Researcher: The target is a Tox-ART-HYD1 domain-containing protein from Mizuhopecten yessoensis.

Target sequence: MAGEQTQTLYHHTTKEGANGILKSGHIKESTDMKIGAVYGPGVYMTSYGPEKSQEEIALNNYGNQKGIAIKILQAGKTDAIIAIDIPISQVDKVNSIRDIYIANGNVTLRDKKYSLYVRDVCGNAIIRLQCNSHLSSRSSNDVL

Starting nanobody, numbered sequentially along the chain: EVQLVESGGGLVQAGGSLRLSCVASGITISGRTMAWYRQPPGNERDWVATIYPNGTIYADSVKGRFTVSRDNAKNTLYLQMNSLEPEDTATYYCWDRRTNIWGQGTLVTVSS

The two are predicted to dock like this:
Amino acid sequence: MAGEQTQTLYHHTTKEGANGILKSGHIKESTDMKIGAVYGPGVYMTSYGPEKSQEEIALNNYGNQKGIAIKILQAGKTDAIIAIDIPISQVDKVNSIRDIYIANGNVTLRDKKYSLYVRDVCGNAIIRLQCNSHLSSRSSNDVL
Amino acid sequence: EVQLVESGGGLVQAGGSLRLSCVASGITISGRTMAWYRQPPGNERDWVATIYPNGTIYADSVKGRFTVSRDNAKNTLYLQMNSLEPEDTATYYCWDRRTNIWGQGTLVTVSS
Repeated sequence: MAGEQTQTLYHHTTKEGANGILKSGHIKESTDMKIGAVYGPGVYMTSYGPEKSQEEIALNNYGNQKGIAIKILQAGKTDAIIAIDIPISQVDKVNSIRDIYIANGNVTLRDKKYSLYVRDVCGNAIIRLQCNSHLSSRSSNDVL
Repeated sequence: EVQLVESGGGLVQAGGSLRLSCVASGITISGRTMAWYRQPPGNERDWVATIYPNGTIYADSVKGRFTVSRDNAKNTLYLQMNSLEPEDTATYYCWDRRTNIWGQGTLVTVSS
């Protein structure tokens, strides 16, 4: 079976949130329309990765308002990054000035290539984990 | 050109039922994430329900009373509204997430 075309998208979260995602093996969809899910339920991601500053990400992800971005940064909601190679067919690119992609339902890590980055005190994103799809029979953290 | 056209709004007594339709053109609704929103007079637009390929989710205020469905052959999204209350009075909008396109809306007025 030919593989689907994939793209790398990034889910920004707290360190605690990232740990929860790795433990459960999936990113749970956002369903609280009052907190962060302005375009409906789903897993919110962006093409903005570790090369972007935490402020750029907060502004992009939370409505491009400086006051809200400060609160988001203080809450640690840009301190961890899960990079995911996800089939283009599994996400909606929203027609918006913000860089927003939304996956329908939960996003399962097991069948996807993913990486974890954690921001240090200077804001630099440090890679902590790289995993290939478990369906390939390869162990996590191997480079092949 | 993508268009969403809502219809089926009108005046209905409290406790009554109404079915809204949203006919899509320029997109095929099968497998797309789409939603209903409503805007009460003089208020901001509120989320009502979202349908995605593997499920439907509802705002707490409409759970058990409203049902979203789609007819792929007619390229039409439906909102079945039962046990209507005066608080349901609003202009109802169909929305497509990928294109971020809204319909023109259809007015629902629920009288007591």

Modeller: All the structures and outcomes here are computed, so they are plausible predictions that no measurement has confirmed.

Researcher: The first round combines Y52H in the binder's CDR2 with R97A in CDR3. What happens?

Modeller: The pair ranks worse, with no reliable pose. Tyr52 hydrogen-bonds to target Glu29 and rests against Asn104. Arg97 forms a salt bridge with target Asp92, touches Ile102, and hydrogen-bonds to Asn104 and the backbone of Tyr39 and Pro41. Alanine cannot supply that network, but either mutation could be responsible.

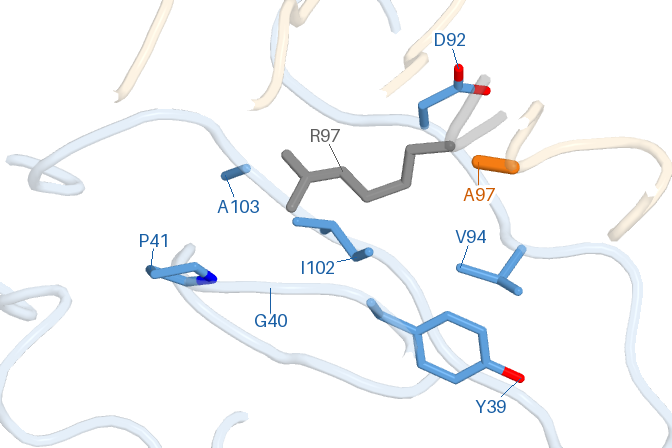
R97A near target Tyr39, Pro41, Asp92 and Ile102, with the old side chain gray, the new one orange and target residues blue. Throughout, dashed lines are the polar contacts of just the one model drawn; only those that persist from model to model count as bonds in the text.

Researcher: What about R97N alone?

Modeller: It also ranks worse and cannot be placed confidently. Asparagine is polar but short and neutral, so it probably cannot both pair with target Asp92 and reach the backbone around Pro41.

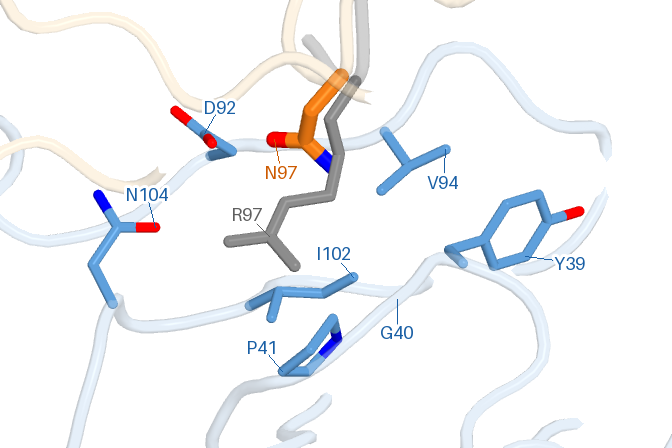
R97N, overlaid on the earlier pose, near target Pro41, Asp92 and Asn104.

Researcher: And R98K, next along CDR3?

Modeller: Worse than the running best, with an uncertain pose. Arg98 makes a second salt bridge to target Asp92 and a backbone-to-backbone hydrogen bond with Asn95. Lysine keeps the charge, so arginine's flat, branched tip may matter too.

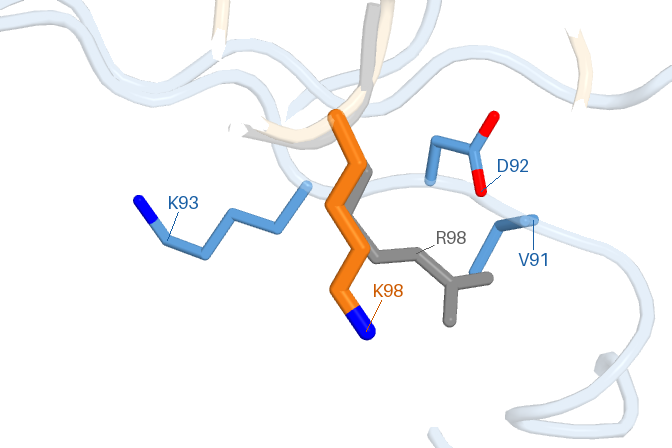
R98K beside target Val91, Asp92 and Lys93.

Researcher: How do M34L in CDR1 and I57V in CDR2 fare together?

Modeller: They rank better and become the running best. Neither side chain at 34 touches the target steadily, and the smaller Val57 sits against target Pro41 as isoleucine did. Elsewhere, framework Tyr37 gains a hydrogen bond to the backbone of target Gly40, and binder Asn100 meets target Val94. The fit may shift subtly, but this round cannot credit either mutation.

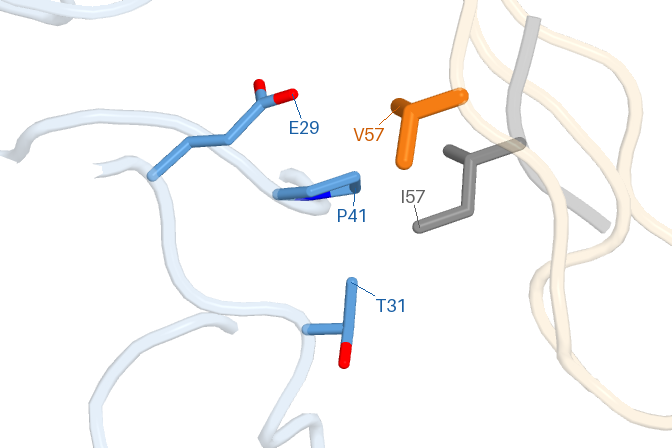
I57V with target Glu29, Thr31 and Pro41.

Researcher: What does W95V in CDR3 do?

Modeller: That ranks far worse, and the model finds no convincing arrangement. The binder's Trp95 lies against target Tyr39, and valine is probably too small to replace its broad aromatic surface.

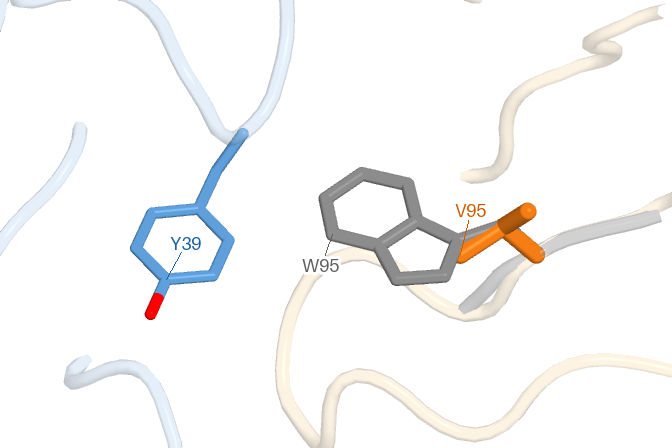
W95V, overlaid on the earlier pose, beside target Tyr39.

Researcher: Suppose R98K is paired with N100I, also in CDR3?

Modeller: The combination ranks far worse, without a dependable pose. Arg98 pairs with target Asp92, while Asn100 touches target Tyr39, Val94 and Asn95 and hydrogen-bonds to the Asn95 backbone. Isoleucine has no polar group for that bond, but R98K already hurts alone, so the share of N100I is unclear.

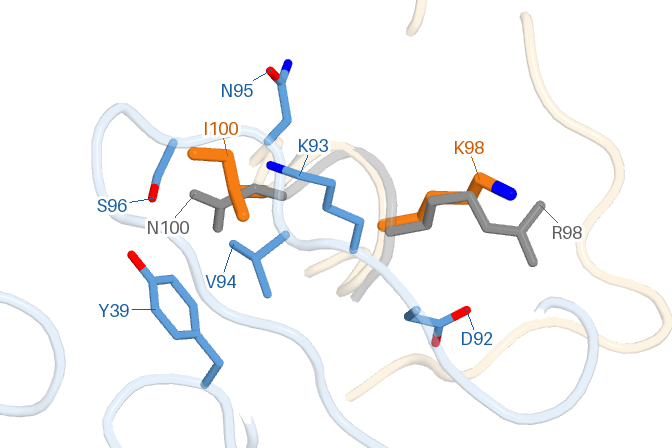
N100I and R98K near target Tyr39, Asp92, Val94 and Asn95.

Researcher: What about T99L, between those two positions?

Modeller: It ranks better and joins the running best. Thr99 now only grazes target Asn95, whereas Leu99 hydrogen-bonds to it through the binder's backbone, as threonine did in the starting design. Leucine's side chain cannot make such a bond, so any help may come through the loop's shape.

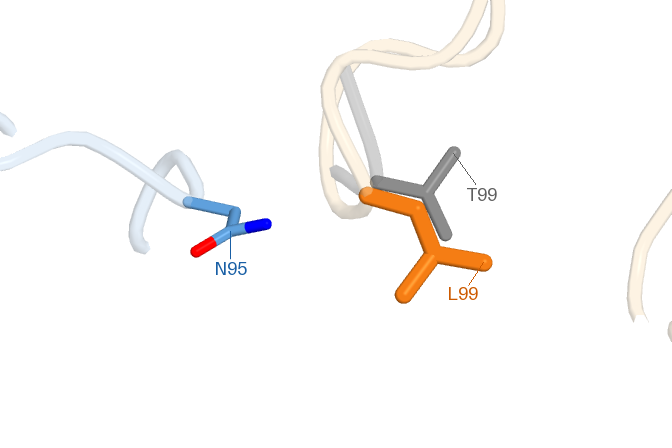
T99L beside target Asn95.

Researcher: And P53L in CDR2?

Modeller: This one ranks worse. Pro53 just brushes target Asn104, and leucine makes no lasting contact. So small a loss explains little, though proline's rigidity may help hold the loop.

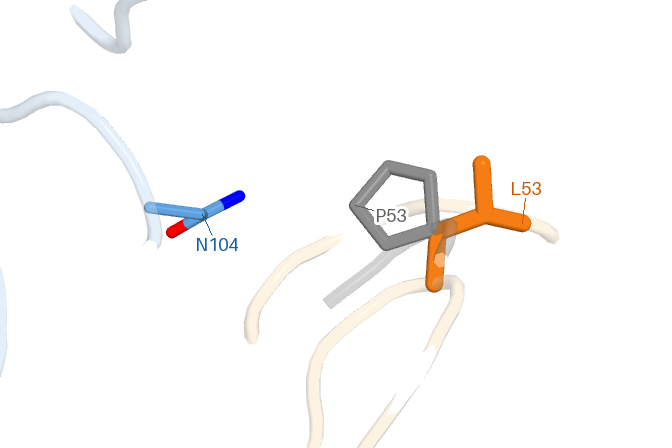
P53L near target Asn104.

Researcher: How does R97W compare?

Modeller: Far worse, with no trustworthy placement. Arg97 currently bonds to target Asp92, Asn104 and the backbone of Pro41 and Ile102. Tryptophan is large, but rigid and uncharged, and probably cannot satisfy those scattered polar partners.

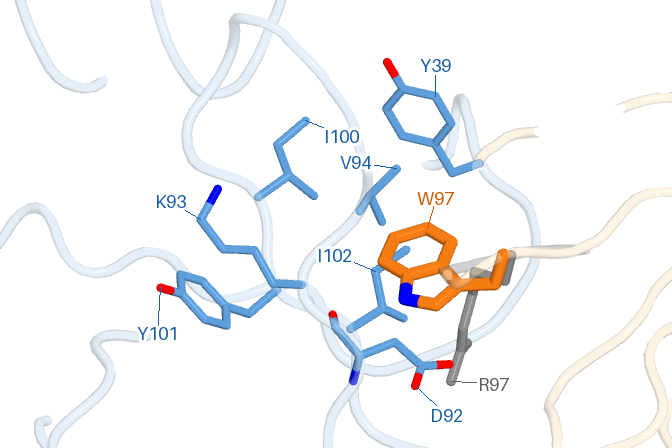
R97W, overlaid on the earlier pose, among target Tyr39, Asp92, Val94 and Ile102.

Researcher: What comes of N100H?

Modeller: The design ranks far worse and its pose becomes uncertain. Asn100 fits against target Val94 and Asn95, bonding to the latter's backbone. Histidine can hydrogen-bond too, but its ring may have the wrong size or geometry here.

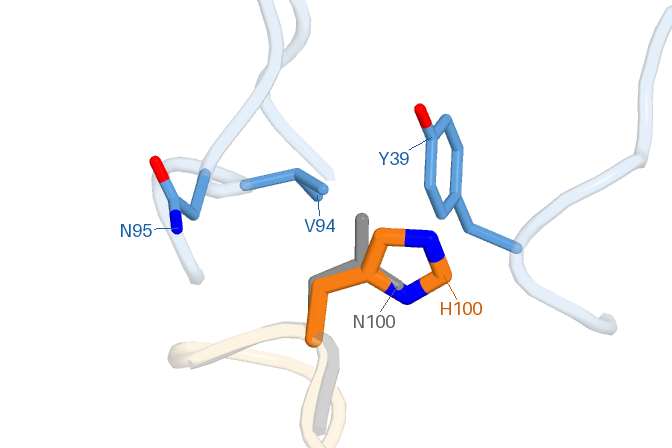
N100H near target Tyr39, Val94 and Asn95.

Researcher: Take R97K and R98E together.

Modeller: They rank far worse, leaving no credible pose. Both arginines form salt bridges with target Asp92. Lysine offers fewer hydrogen-bond donors, and glutamate would put a negative charge beside that aspartate. Either could contribute.

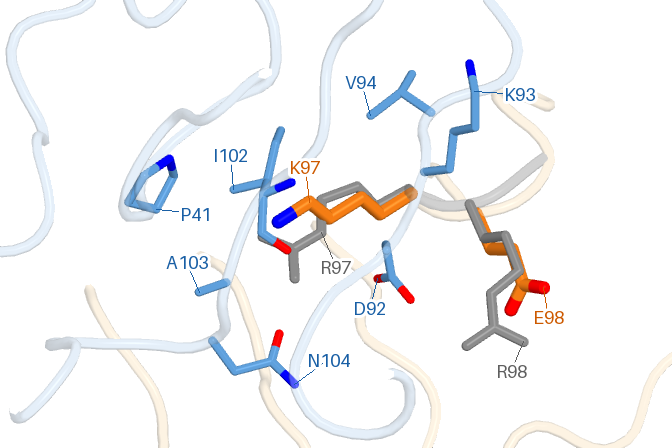
R97K and R98E, overlaid on the earlier pose, near target Pro41, Asp92 and Asn104.

Researcher: And Y52L with R97N?

Modeller: That pair ranks far worse, and the model cannot settle on a position for it. Leucine cannot make Tyr52's hydrogen bond to target Glu29, and asparagine cannot form Arg97's salt bridge with Asp92. Since R97N hurts by itself, this says little about Y52L.

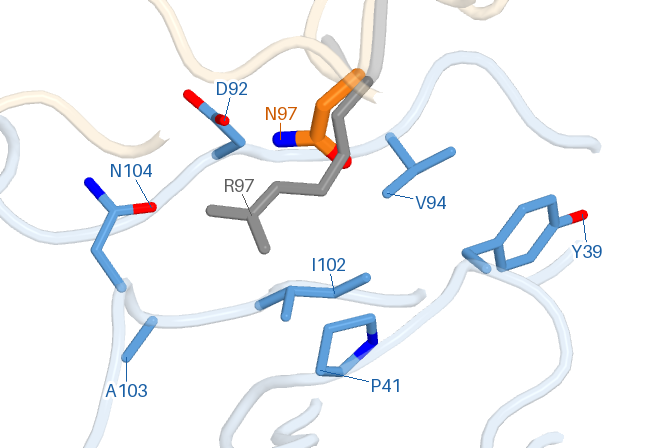
R97N, overlaid on the earlier pose, with target Tyr39, Asp92 and Ile102.

Researcher: What does L99I change?

Modeller: It ranks worse, so Leu99 stays. Both residues hydrogen-bond through their backbone to target Asn95, and the contacts don't explain the difference. Isoleucine, like threonine, branches close to the backbone, which might suit this loop less.

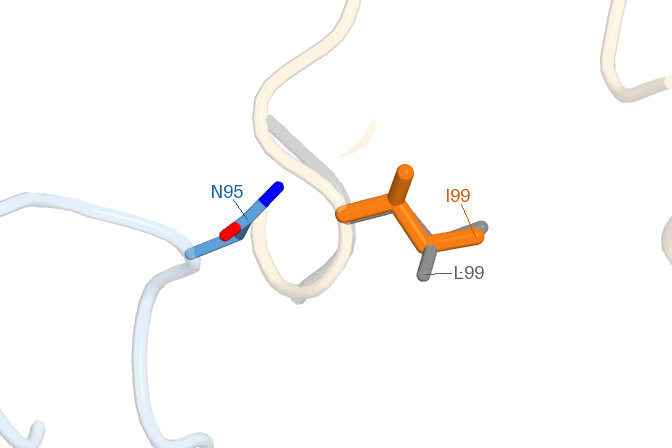
L99I next to target Asn95.

Researcher: How about Y52R?

Modeller: The result ranks far better and is the new running best. Tyrosine's hydrogen bond to target Glu29 becomes a salt bridge, while the contact with Asn104 remains. Matching that acidic residue with a long, positive side chain is the likely reason. Binder Tyr37 also gains contact with target Met33, and Arg97 with Tyr39, though Arg98 loses some packing against Asp92.

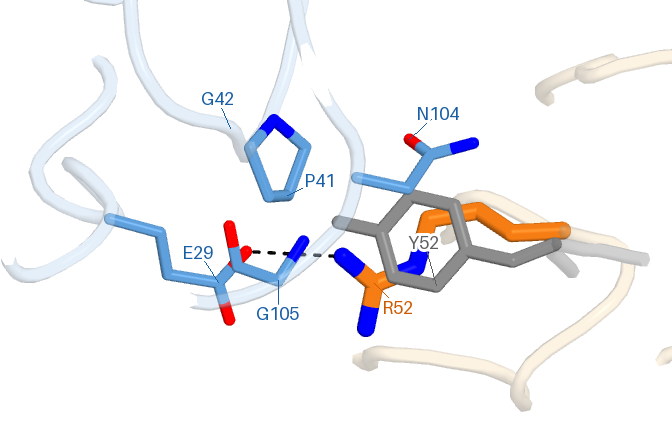
Y52R with target Glu29, Pro41 and Asn104.

Researcher: What if L34M restores the original methionine?

Modeller: It ranks about the same, and the running best keeps leucine. Neither residue has a stable target contact, although Arg98 picks up a hydrogen bond to the backbone of target Val91. This hints that I57V mattered more in the earlier pair, but the surrounding design has since changed.

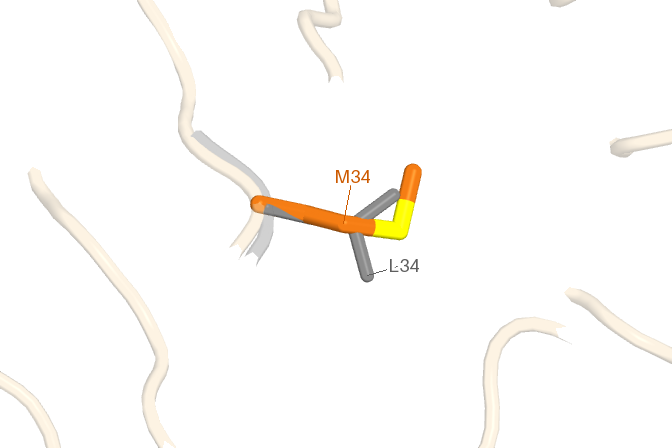
L34M, with no target residue close enough to be drawn.

Researcher: And R97I?

Modeller: That mutation ranks worse, though a pose survives. Isoleucine touches target Asp92 and Ile102 but gives up arginine's salt bridge, its hydrogen bonds to Pro41 and Asn104, and its contact with Tyr39. Binder Thr33, Arg52 and Arg98 find new hydrogen bonds, while Tyr37 and Thr50 lose contact with target Met33 and Pro41, respectively. The new bonds apparently fail to compensate.

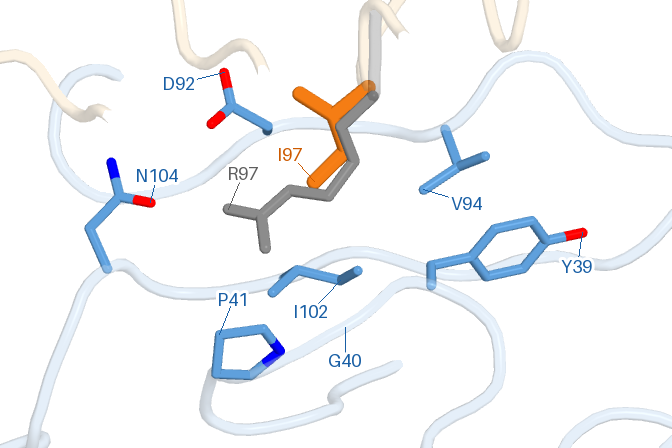
R97I among target Tyr39, Pro41, Asp92, Ile102 and Asn104.

Researcher: What happens with N100L?

Modeller: It ranks worse than the running best. Leucine keeps touching target Val94 and Asn95 and adds Tyr39 and Ser96, and binder Thr33 bonds to Asp92. However, both Asn100's and Leu99's hydrogen bonds to target Asn95 disappear. Precise polar pairing seems to count for more here than extra nonpolar contact.

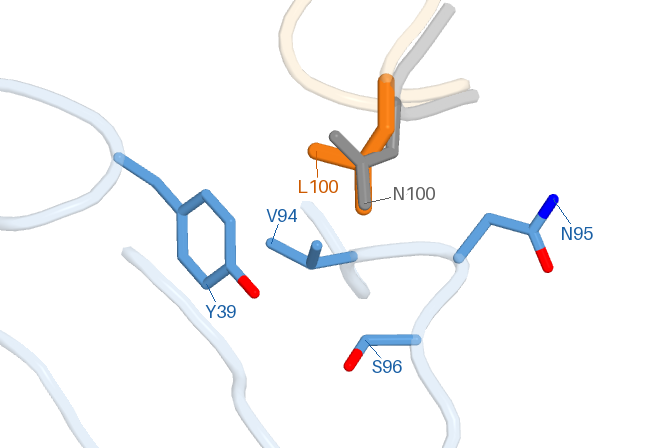
N100L beside target Tyr39, Val94, Asn95 and Ser96.

Researcher: Which design comes out best overall?

Modeller: The one carrying M34L, Y52R, I57V and T99L. It ranks far better than the start, and its predicted interface is confident.

Final sequence: EVQLVESGGGLVQAGGSLRLSCVASGITISGRTLAWYRQPPGNERDWVATIRPNGTVYADSVKGRFTVSRDNAKNTLYLQMNSLEPEDTATYYCWDRRLNIWGQGTLVTVSS

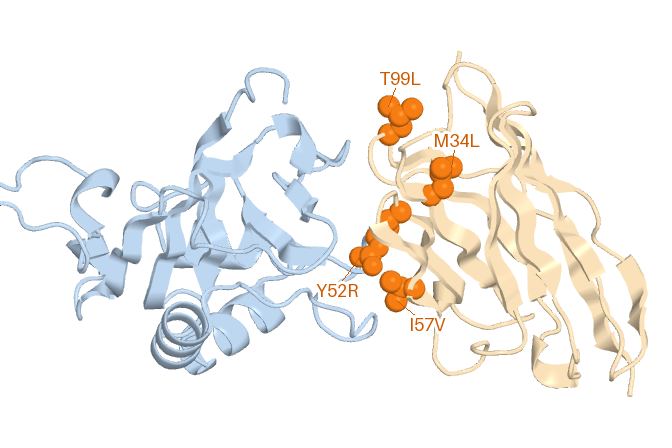
The whole final complex, with the target pale blue, the binder pale orange and side chains that differ from the start as orange spheres.

Researcher: So what does this target want from a binder?

Modeller: The predictions favor arginines facing the acidic residues in its loops: binder Arg52 at target Glu29, and Arg97 and Arg98 at Asp92. Arg97 also ties together target Tyr39, Pro41, Ile102 and Asn104, and every design replacing it ranks lower.

Along target Val94 and Asn95, they favor a CDR3 that keeps its hydrogen bonds, with leucine at 99 and a small, polar asparagine at 100. Target Tyr39 appears to need a large aromatic partner, the binder's Trp95. Target Met33 and Pro41 form a nonpolar patch covered by binder Tyr37, Trp47, Thr50 and Val57, while binder Thr33 hydrogen-bonds to target Asn104.

The predictions argue against replacing either CDR3 arginine, even with lysine, and against valine at binder position 95, leucine at 53, isoleucine at 99, or bulkier side chains at 100.